# A nanobody against UPF0102 protein FJW68_04660

The binder covered a helix, a loop and an adjoining strand on UPF0102 protein FJW68_04660, from an Actinomycetota bacterium. No binder was made or assayed; all structures and binding effects were computed.

Target: MIPKKILGKYGEKHACKFLLGNGYKIIENNYRCRYGEIDIIAFKDNIFYFIEVKTRQSKEFGEPEESIDLPKLKKICLAAQHYISCKNLLECDYRFDAISVIVCNNKPAFKHINNIIQ

Starting nanobody: QVQLVESGGGLVQAGGSLRLSCTASGRTSDLFAVAWFRQAPGKERDRVSAITLRNGATWYHDSVKGRFTISRDNAKNTVYLQMNSLKPEDTAVYYCAAAKIPRRNRAESYDYWGQGTQVTVSS

The two are predicted to dock like this:
């Protein structure tokens, strides 16, 4: 139905709105470096959040969450390490989260998955 | 798994210098950062300085800024803490710690720890 490129942009836009509505500040979108990329970098309660957005289209809500494969998690972690070093953020606290955006009947539903990198 | 071994501690006069070394062995390629912590008697373990192993970015606690320098030699898997202008307040057991990923900047977020080395600064 919706092209994957359009669906991904939709998901990221709505993930940002979801985060803003939950008290997060959006620091940066689509950070890229030679090691990988981070969809959203957000800040709340003195913690930096490195957030992966996964968007999919589904016929029904409530489906099991998707896992992010290990190579992708490694790239996210390396990109975050680069960001922390380049921005001199070693004194800060960090978390890695995911937001699953499930589009059903052109309506988004959100699942915020804490601590995706152990 | 990673093992960390500290060396270089000892007794020194106030105003003197010491250099601590932390040598890592094992699967060191996945380490994000190394930090030095210290614990004085009756006090909590506090982070003194940190360095990222890939890019060499550094951090210093305000109490040691300008006096301590952290550095790395990746070829030797070793991190150094050069401690100059030492004060009696610097007396503590110093621990080397390493983290695999960015987390909180507190002790419980570090994955590997050395056994500690005593630094004693006499007046």
């Amino acid at each position: 139905m919706i092209p994957k490129k359009i669906l991904g942009k939709y998901g990221e836009k709505h993930a940002c709105k979801f985060l803003l509505g939950n008290g997060y500040k959006i620091i940066e979108n689509n950070y890229r470096c030679r090691y990988g990329e981070i969809d959203i970098i957000a800040f709340k309660d003195n913690i930096f959040y490195f957030i992966e957005v996964k968007t999919r289209q589904s016929k029904e809500f409530g489906e099991p969450e998707e896992s992010i494969d290990l190579p992708k998690l490694k790239k996210i972690c390396l990109a975050a390490q680069h960001y922390i070093s380049c921005k001199n953020l070693l004194e800060c606290d960090y978390r890695f989260d995911a937001i699953s955006v499930i589009v059903c009947n052109n309506k988004p539903a959100f699942k915020h998955i804490n601590n995706i990198i152990q | 798994q990673v093992q960390l071994v500290e060396s270089g501690g000892g007794l020194v006069q106030a105003g003197g210098s010491l250099r601590l070394s932390c040598t890592a062995s094992g699967r060191t390629s996945d380490l994000f950062a190394v930090a030095w912590f210290r614990q004085a008697p009756g006090k909590e373990r506090d982070r003194v300085s940190a360095i990222t192993l890939r890019n060499g970015a550094t951090w210093y606690h305000d109490s040691v800024k300008g006096r301590f320098t952290i550095s790395r030699d990746n070829a030797k898997n070793t991190v150094y803490l050069q401690m100059n202008s030492l004060k009696p307040e610097d007396t503590a057991v110093y621990y080397c710690a390493a983290a695999k990923i960015p987390r909180r900047n507190r002790a419980e977020s570090y994955d590997y720890w050395g056994q500690g080395t005593q630094v004693t600064v006499s007046s």

Numbering is sequential along each chain, not an antibody scheme. At the start, CDR1 and CDR2 lay mainly against the target's helix and loop, while CDR3 reached the strand around target Y94.

## The CDR2 and CDR3 contacts

Step 1 combined R54E, I101E and R103K. R54 had rested on target Y35, I101 on target C77, I117 and Q118, and R103 had hydrogen-bonded to the backbone of target Y94 and Q118. The variant showed a large predicted loss in affinity. No reliable pose emerged; a charge in I101's largely nonpolar site may have been costly.

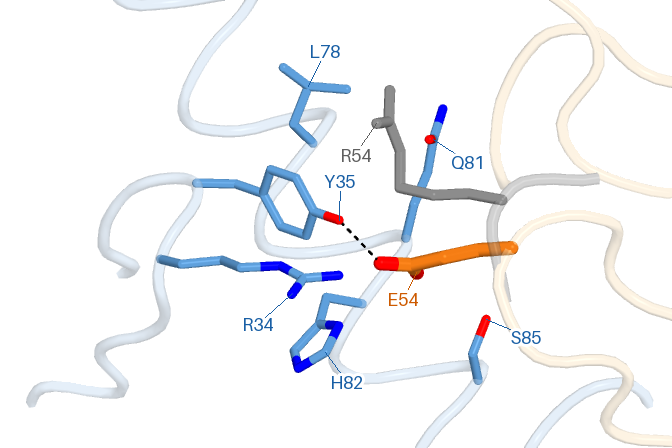
R54E near target Y35 and L78, with the old side chain gray, the new orange and target residues blue. Only one of the repeated predictions is pictured each time, with dashes for its possible hydrogen bonds; the discussion ignores those that don't recur across predictions.

Step 2 tried T52L, P102S and N105Y. T52 had hydrogen-bonded to target S85, P102 had nestled among target Q81, I84, Y94 and F96, and N105 had bonded to target E91 and D93. This binder was predicted to engage far less tightly than the working design. It could not be placed reliably, perhaps because both polar and nonpolar contacts were disturbed.

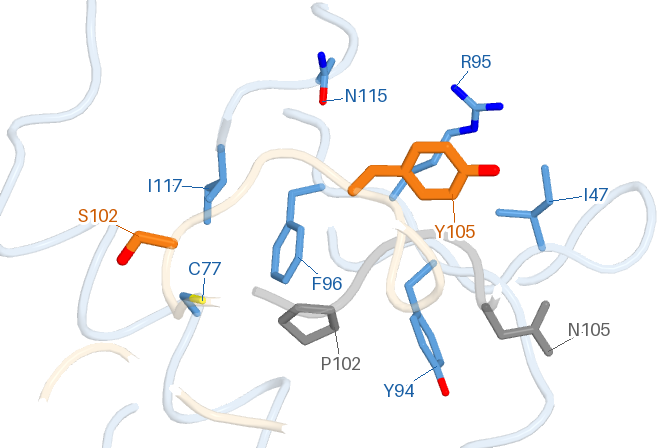
N105Y and P102S, overlaid on the earlier pose, near target Y94, R95 and F96.

Step 3 made N55Y alone, where asparagine had touched target S85. The modelled interaction gained strength, and this became the working design. Tyrosine reached target H82 as well as S85, so its ring probably helped by covering more helix. Binder W59 gained a hydrogen bond to target E91, while binder F32 left target L90 and binder R54 loosened from target Y35.

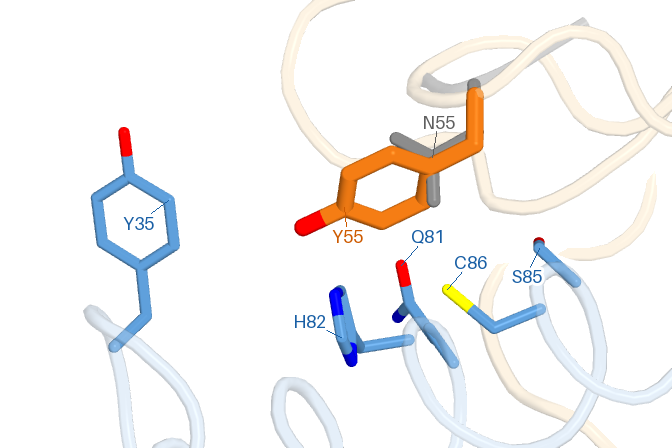
N55Y beside target H82 and S85.

Step 4 made R54I, replacing an arginine that now only grazed target Y35 and L78. The edit weakened predicted affinity and was dropped. Isoleucine merely brushed target Q81, although binder F32 regained target L90. The shorter side chain apparently found little to hold here.

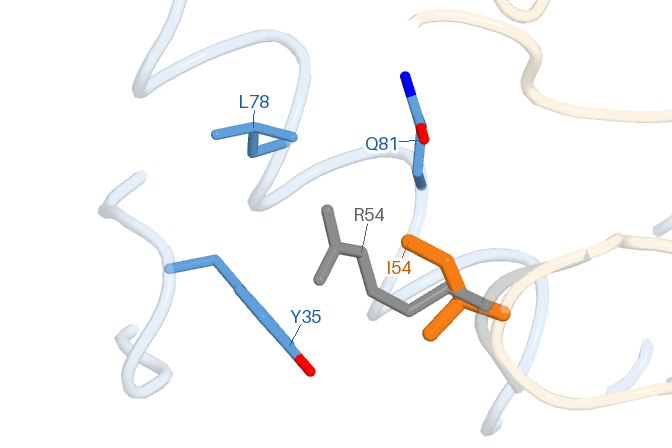
R54I near target Y35, L78 and Q81.

## The target's loop and helix

Step 5 combined R54L, T58I and N105G. R54 had skimmed target Y35 and L78, T58 target N88 and L90, and N105 had bonded to target E91 and D93. The predicted outcome was a large loss of affinity. The pose was uncertain; glycine would forfeit asparagine's side-chain bond and might loosen CDR3.

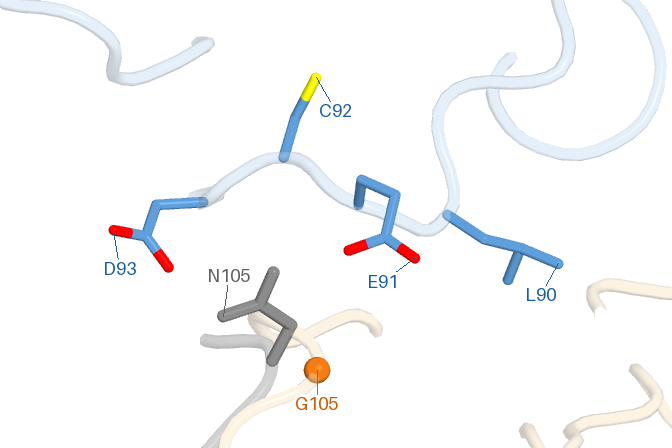
N105G beside target E91 and D93.

Step 6 tried Y55N, A57T and R103L. Y55 had covered target H82 and S85, A57 had touched S85, and R103 had only lightly met target C92 through Y94 and Q118. Computed affinity fell sharply. Yet T57 bonded to the target's S85 backbone, and L103 paired with its Y94 backbone and touched its F96. N55 lost target H82, undoing step 3, but the contacts did not explain so large a fall.

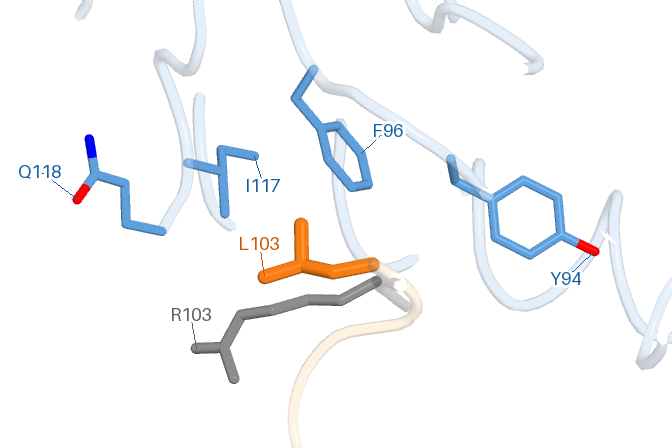
R103L near target Y94 and F96.

Step 7 made F32L alone, where the ring had lain against target Q81 and I84. The binder was predicted to hold far less tightly, and no dependable pose remained. Leucine is also hydrophobic, so phenylalanine's size and flat shape probably mattered.

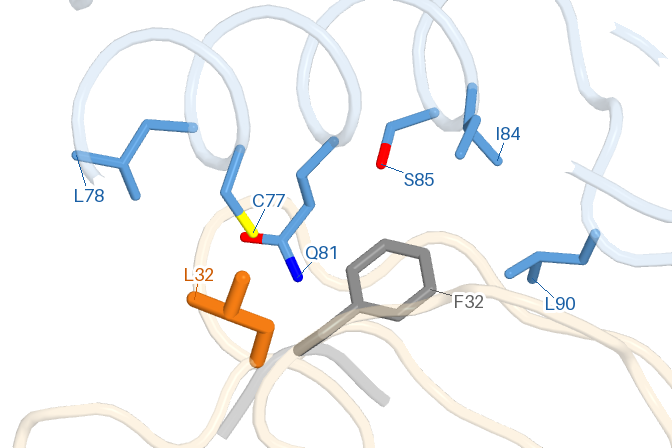
F32L facing target Q81 and I84.

## Around the target's I84, Y94 and F96

Step 8 combined Y55I, T58S and P102H. Y55 had lain on target H82 and S85, T58 had brushed the target's loop, and P102 had sat against target I84, Y94 and F96. The modelled interaction lost much of its strength. The pose was unresolved; histidine may have been too bulky for proline's site.

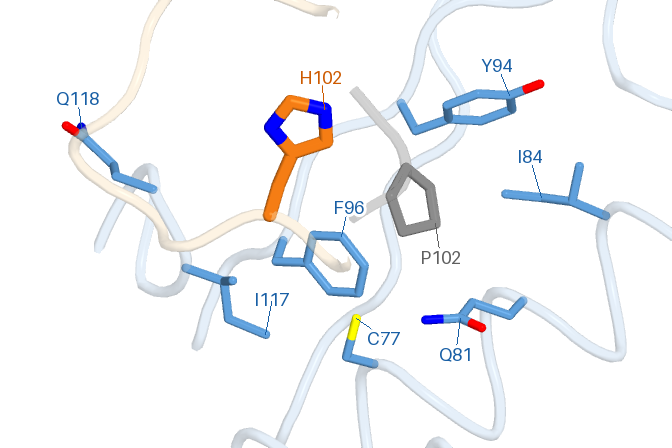
P102H, overlaid on the earlier pose, among target I84, Y94 and F96.

Step 9 tried R54I, R103F and N105R. The arginines had lightly touched the target near Y35 and Y94, respectively, and N105 had bonded to target E91 and D93. The edits greatly weakened predicted affinity, leaving no credible pose. Arginine at 105 might seem suited to those acids, but asparagine's short reach to the backbone may have mattered more.

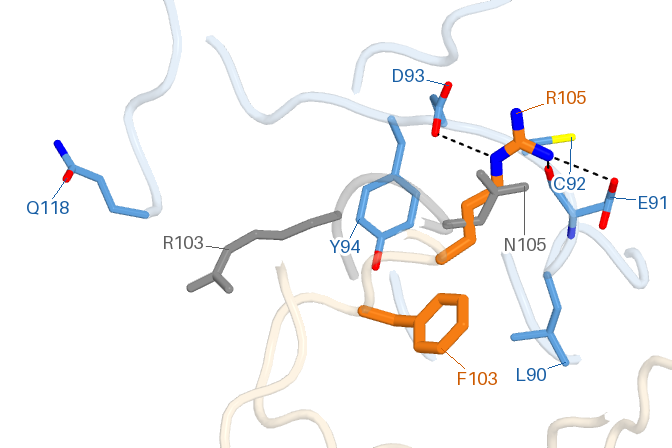
N105R and R103F along target E91, D93 and Y94.

Step 10 combined R54E, A57T and K100N. R54 had grazed target Y35 and L78, A57 had met target S85, and K100 had brushed target Q81. The prediction was a large loss of affinity. With no trustworthy pose, the cause stayed unclear.

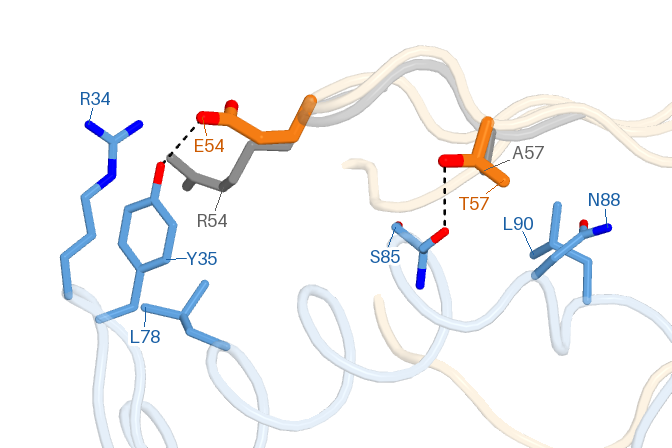
A57T and R54E near target S85 and Y35.

Step 11 tried F32Q, K100R and P102V. F32 and P102 had shared target Q81 and I84, and K100 had skimmed Q81. Predicted affinity dropped steeply, and the binder found no settled placement. Losing the aromatic ring, as in step 7, may have been enough.

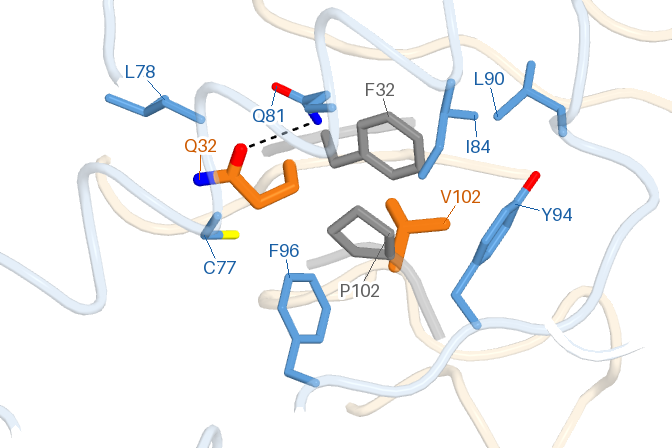
P102V and F32Q around target Q81, I84 and F96.

Step 12 made R54Y, I101W and P102F. R54 had grazed target Y35, I101 had rested on target C77, I117 and Q118, and P102 had filled the space by target F96. This binder was expected to engage far less tightly. No firm pose emerged; adjacent large rings may have crowded CDR3's site.

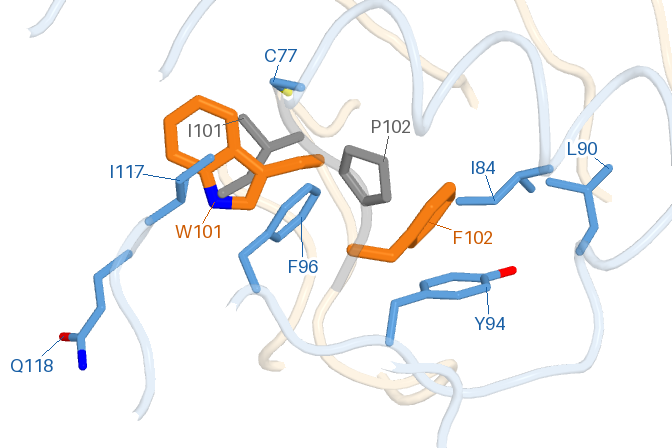
P102F and I101W, overlaid on the earlier pose, near target C77, F96 and I117.

## The rim of the interface

Step 13 combined L31M, K100E and R104Q. L31 had made no lasting target contact, K100 had brushed target Q81, and R104 had leaned on target D93. The modelled interaction gained strength, and all three edits entered the working design. The contacts were unchanged and did not explain the gain. Reduced positive charge may have suited this lysine-rich target, but no edit was isolated.

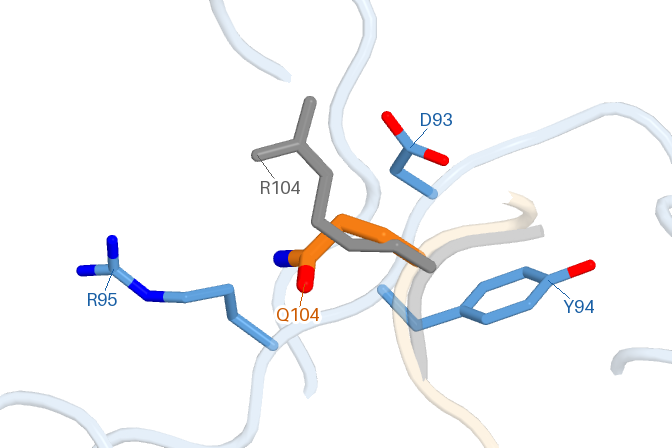
R104Q beside target D93 and R95.

Step 14 tried A50L, R54I and Y55I. A50 had just reached target L90, R54 had grazed target Y35 and L78, and Y55 had covered target H82 and S85. The edits improved predicted affinity and were carried forward. L50 settled against target L90, I54 against target Y35, Q81 and H82, and I55 against target S85 and C86. Binder R103 regained its backbone bond to target Y94. R54I alone had lost ground in step 4, so its value probably depended on its neighbours; replacing Y55 may have opened a path to target H82.

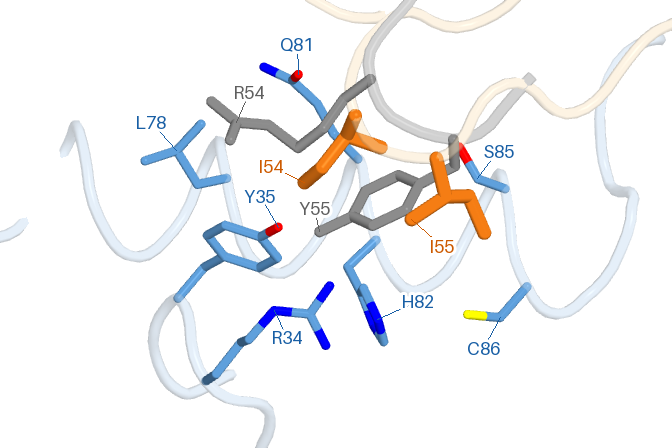
Y55I and R54I against target Y35, H82, S85 and C86.

## From the target's K74 to its strand

Step 15 combined D30E, P102N and N105V. D30 had formed a salt bridge with target K74, P102 had sat against target I84, Y94 and F96, and N105 had bonded to target E91 and D93. The predicted outcome was a large loss of affinity, with no convincing pose. A polar group in proline's site and a nonpolar one in asparagine's were plausible causes.

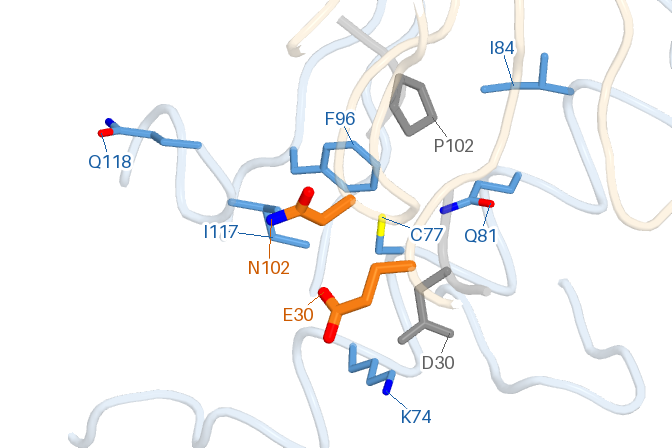
P102N and D30E, overlaid on the earlier pose, near target F96 and K74.

Step 16 tried D30E, T52V and R103L. D30 had paired with target K74, T52 had hydrogen-bonded to target S85, and R103 to the target's Y94 backbone. Computed affinity fell far below the working design's, and the pose was uncertain. Valine lacks threonine's hydroxyl, so losing the S85 bond may have contributed.

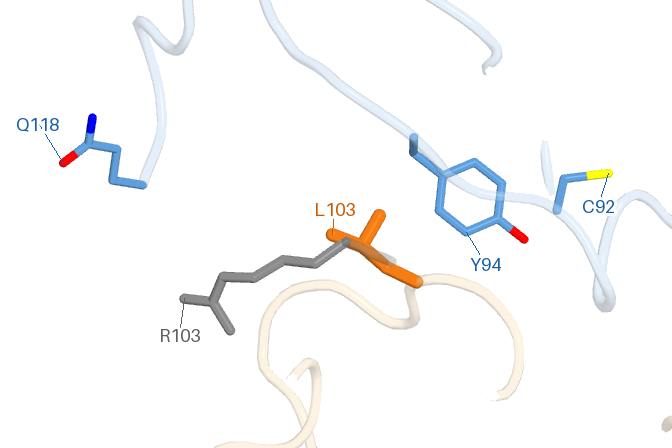
R103L, overlaid on the earlier pose, near target C92, Y94 and Q118.

## What the target wants

The best design came from step 14 and carried L31M, A50L, R54I, N55I, K100E and R104Q. Its predicted binding was far stronger than the start's, with a confidently modelled interface.

Final nanobody: QVQLVESGGGLVQAGGSLRLSCTASGRTSDMFAVAWFRQAPGKERDRVSLITLIIGATWYHDSVKGRFTISRDNAKNTVYLQMNSLKPEDTAVYYCAAAEIPRQNRAESYDYWGQGTQVTVSS

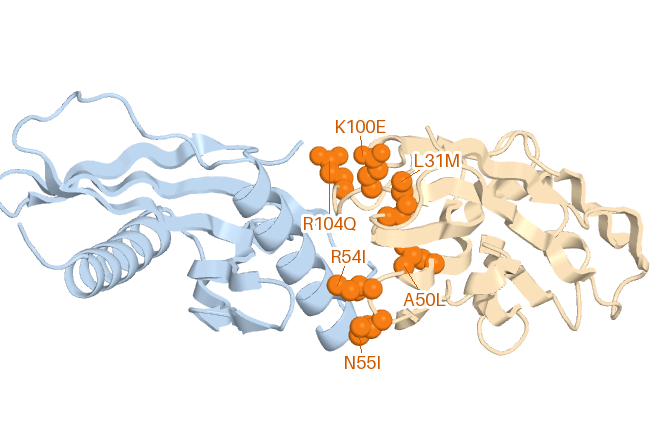
The final complex, with the target pale blue, the binder pale orange and side chains that differ from the start as orange spheres.

The predictions favor an aromatic ring at binder position 32 against target Q81 and I84, and compact nonpolar I101 and P102 toward target C77, Y94 and F96. They favor keeping the polar anchors: binder D30 to target K74, T52 to S85, R47 and N105 to the loop backbone, and R103's backbone to Y94. Aliphatic side chains at binder 50, 54 and 55 were favored as a group, covering target L90, Y35 and the helix end, as was a less positive CDR3 rim.

The predictions argue against shrinking F32 or introducing I54 beside Y55. Every variant that replaced binder T52, I101, P102 or N105 also fared far worse, though each carried other edits, so the individual costs remained uncertain.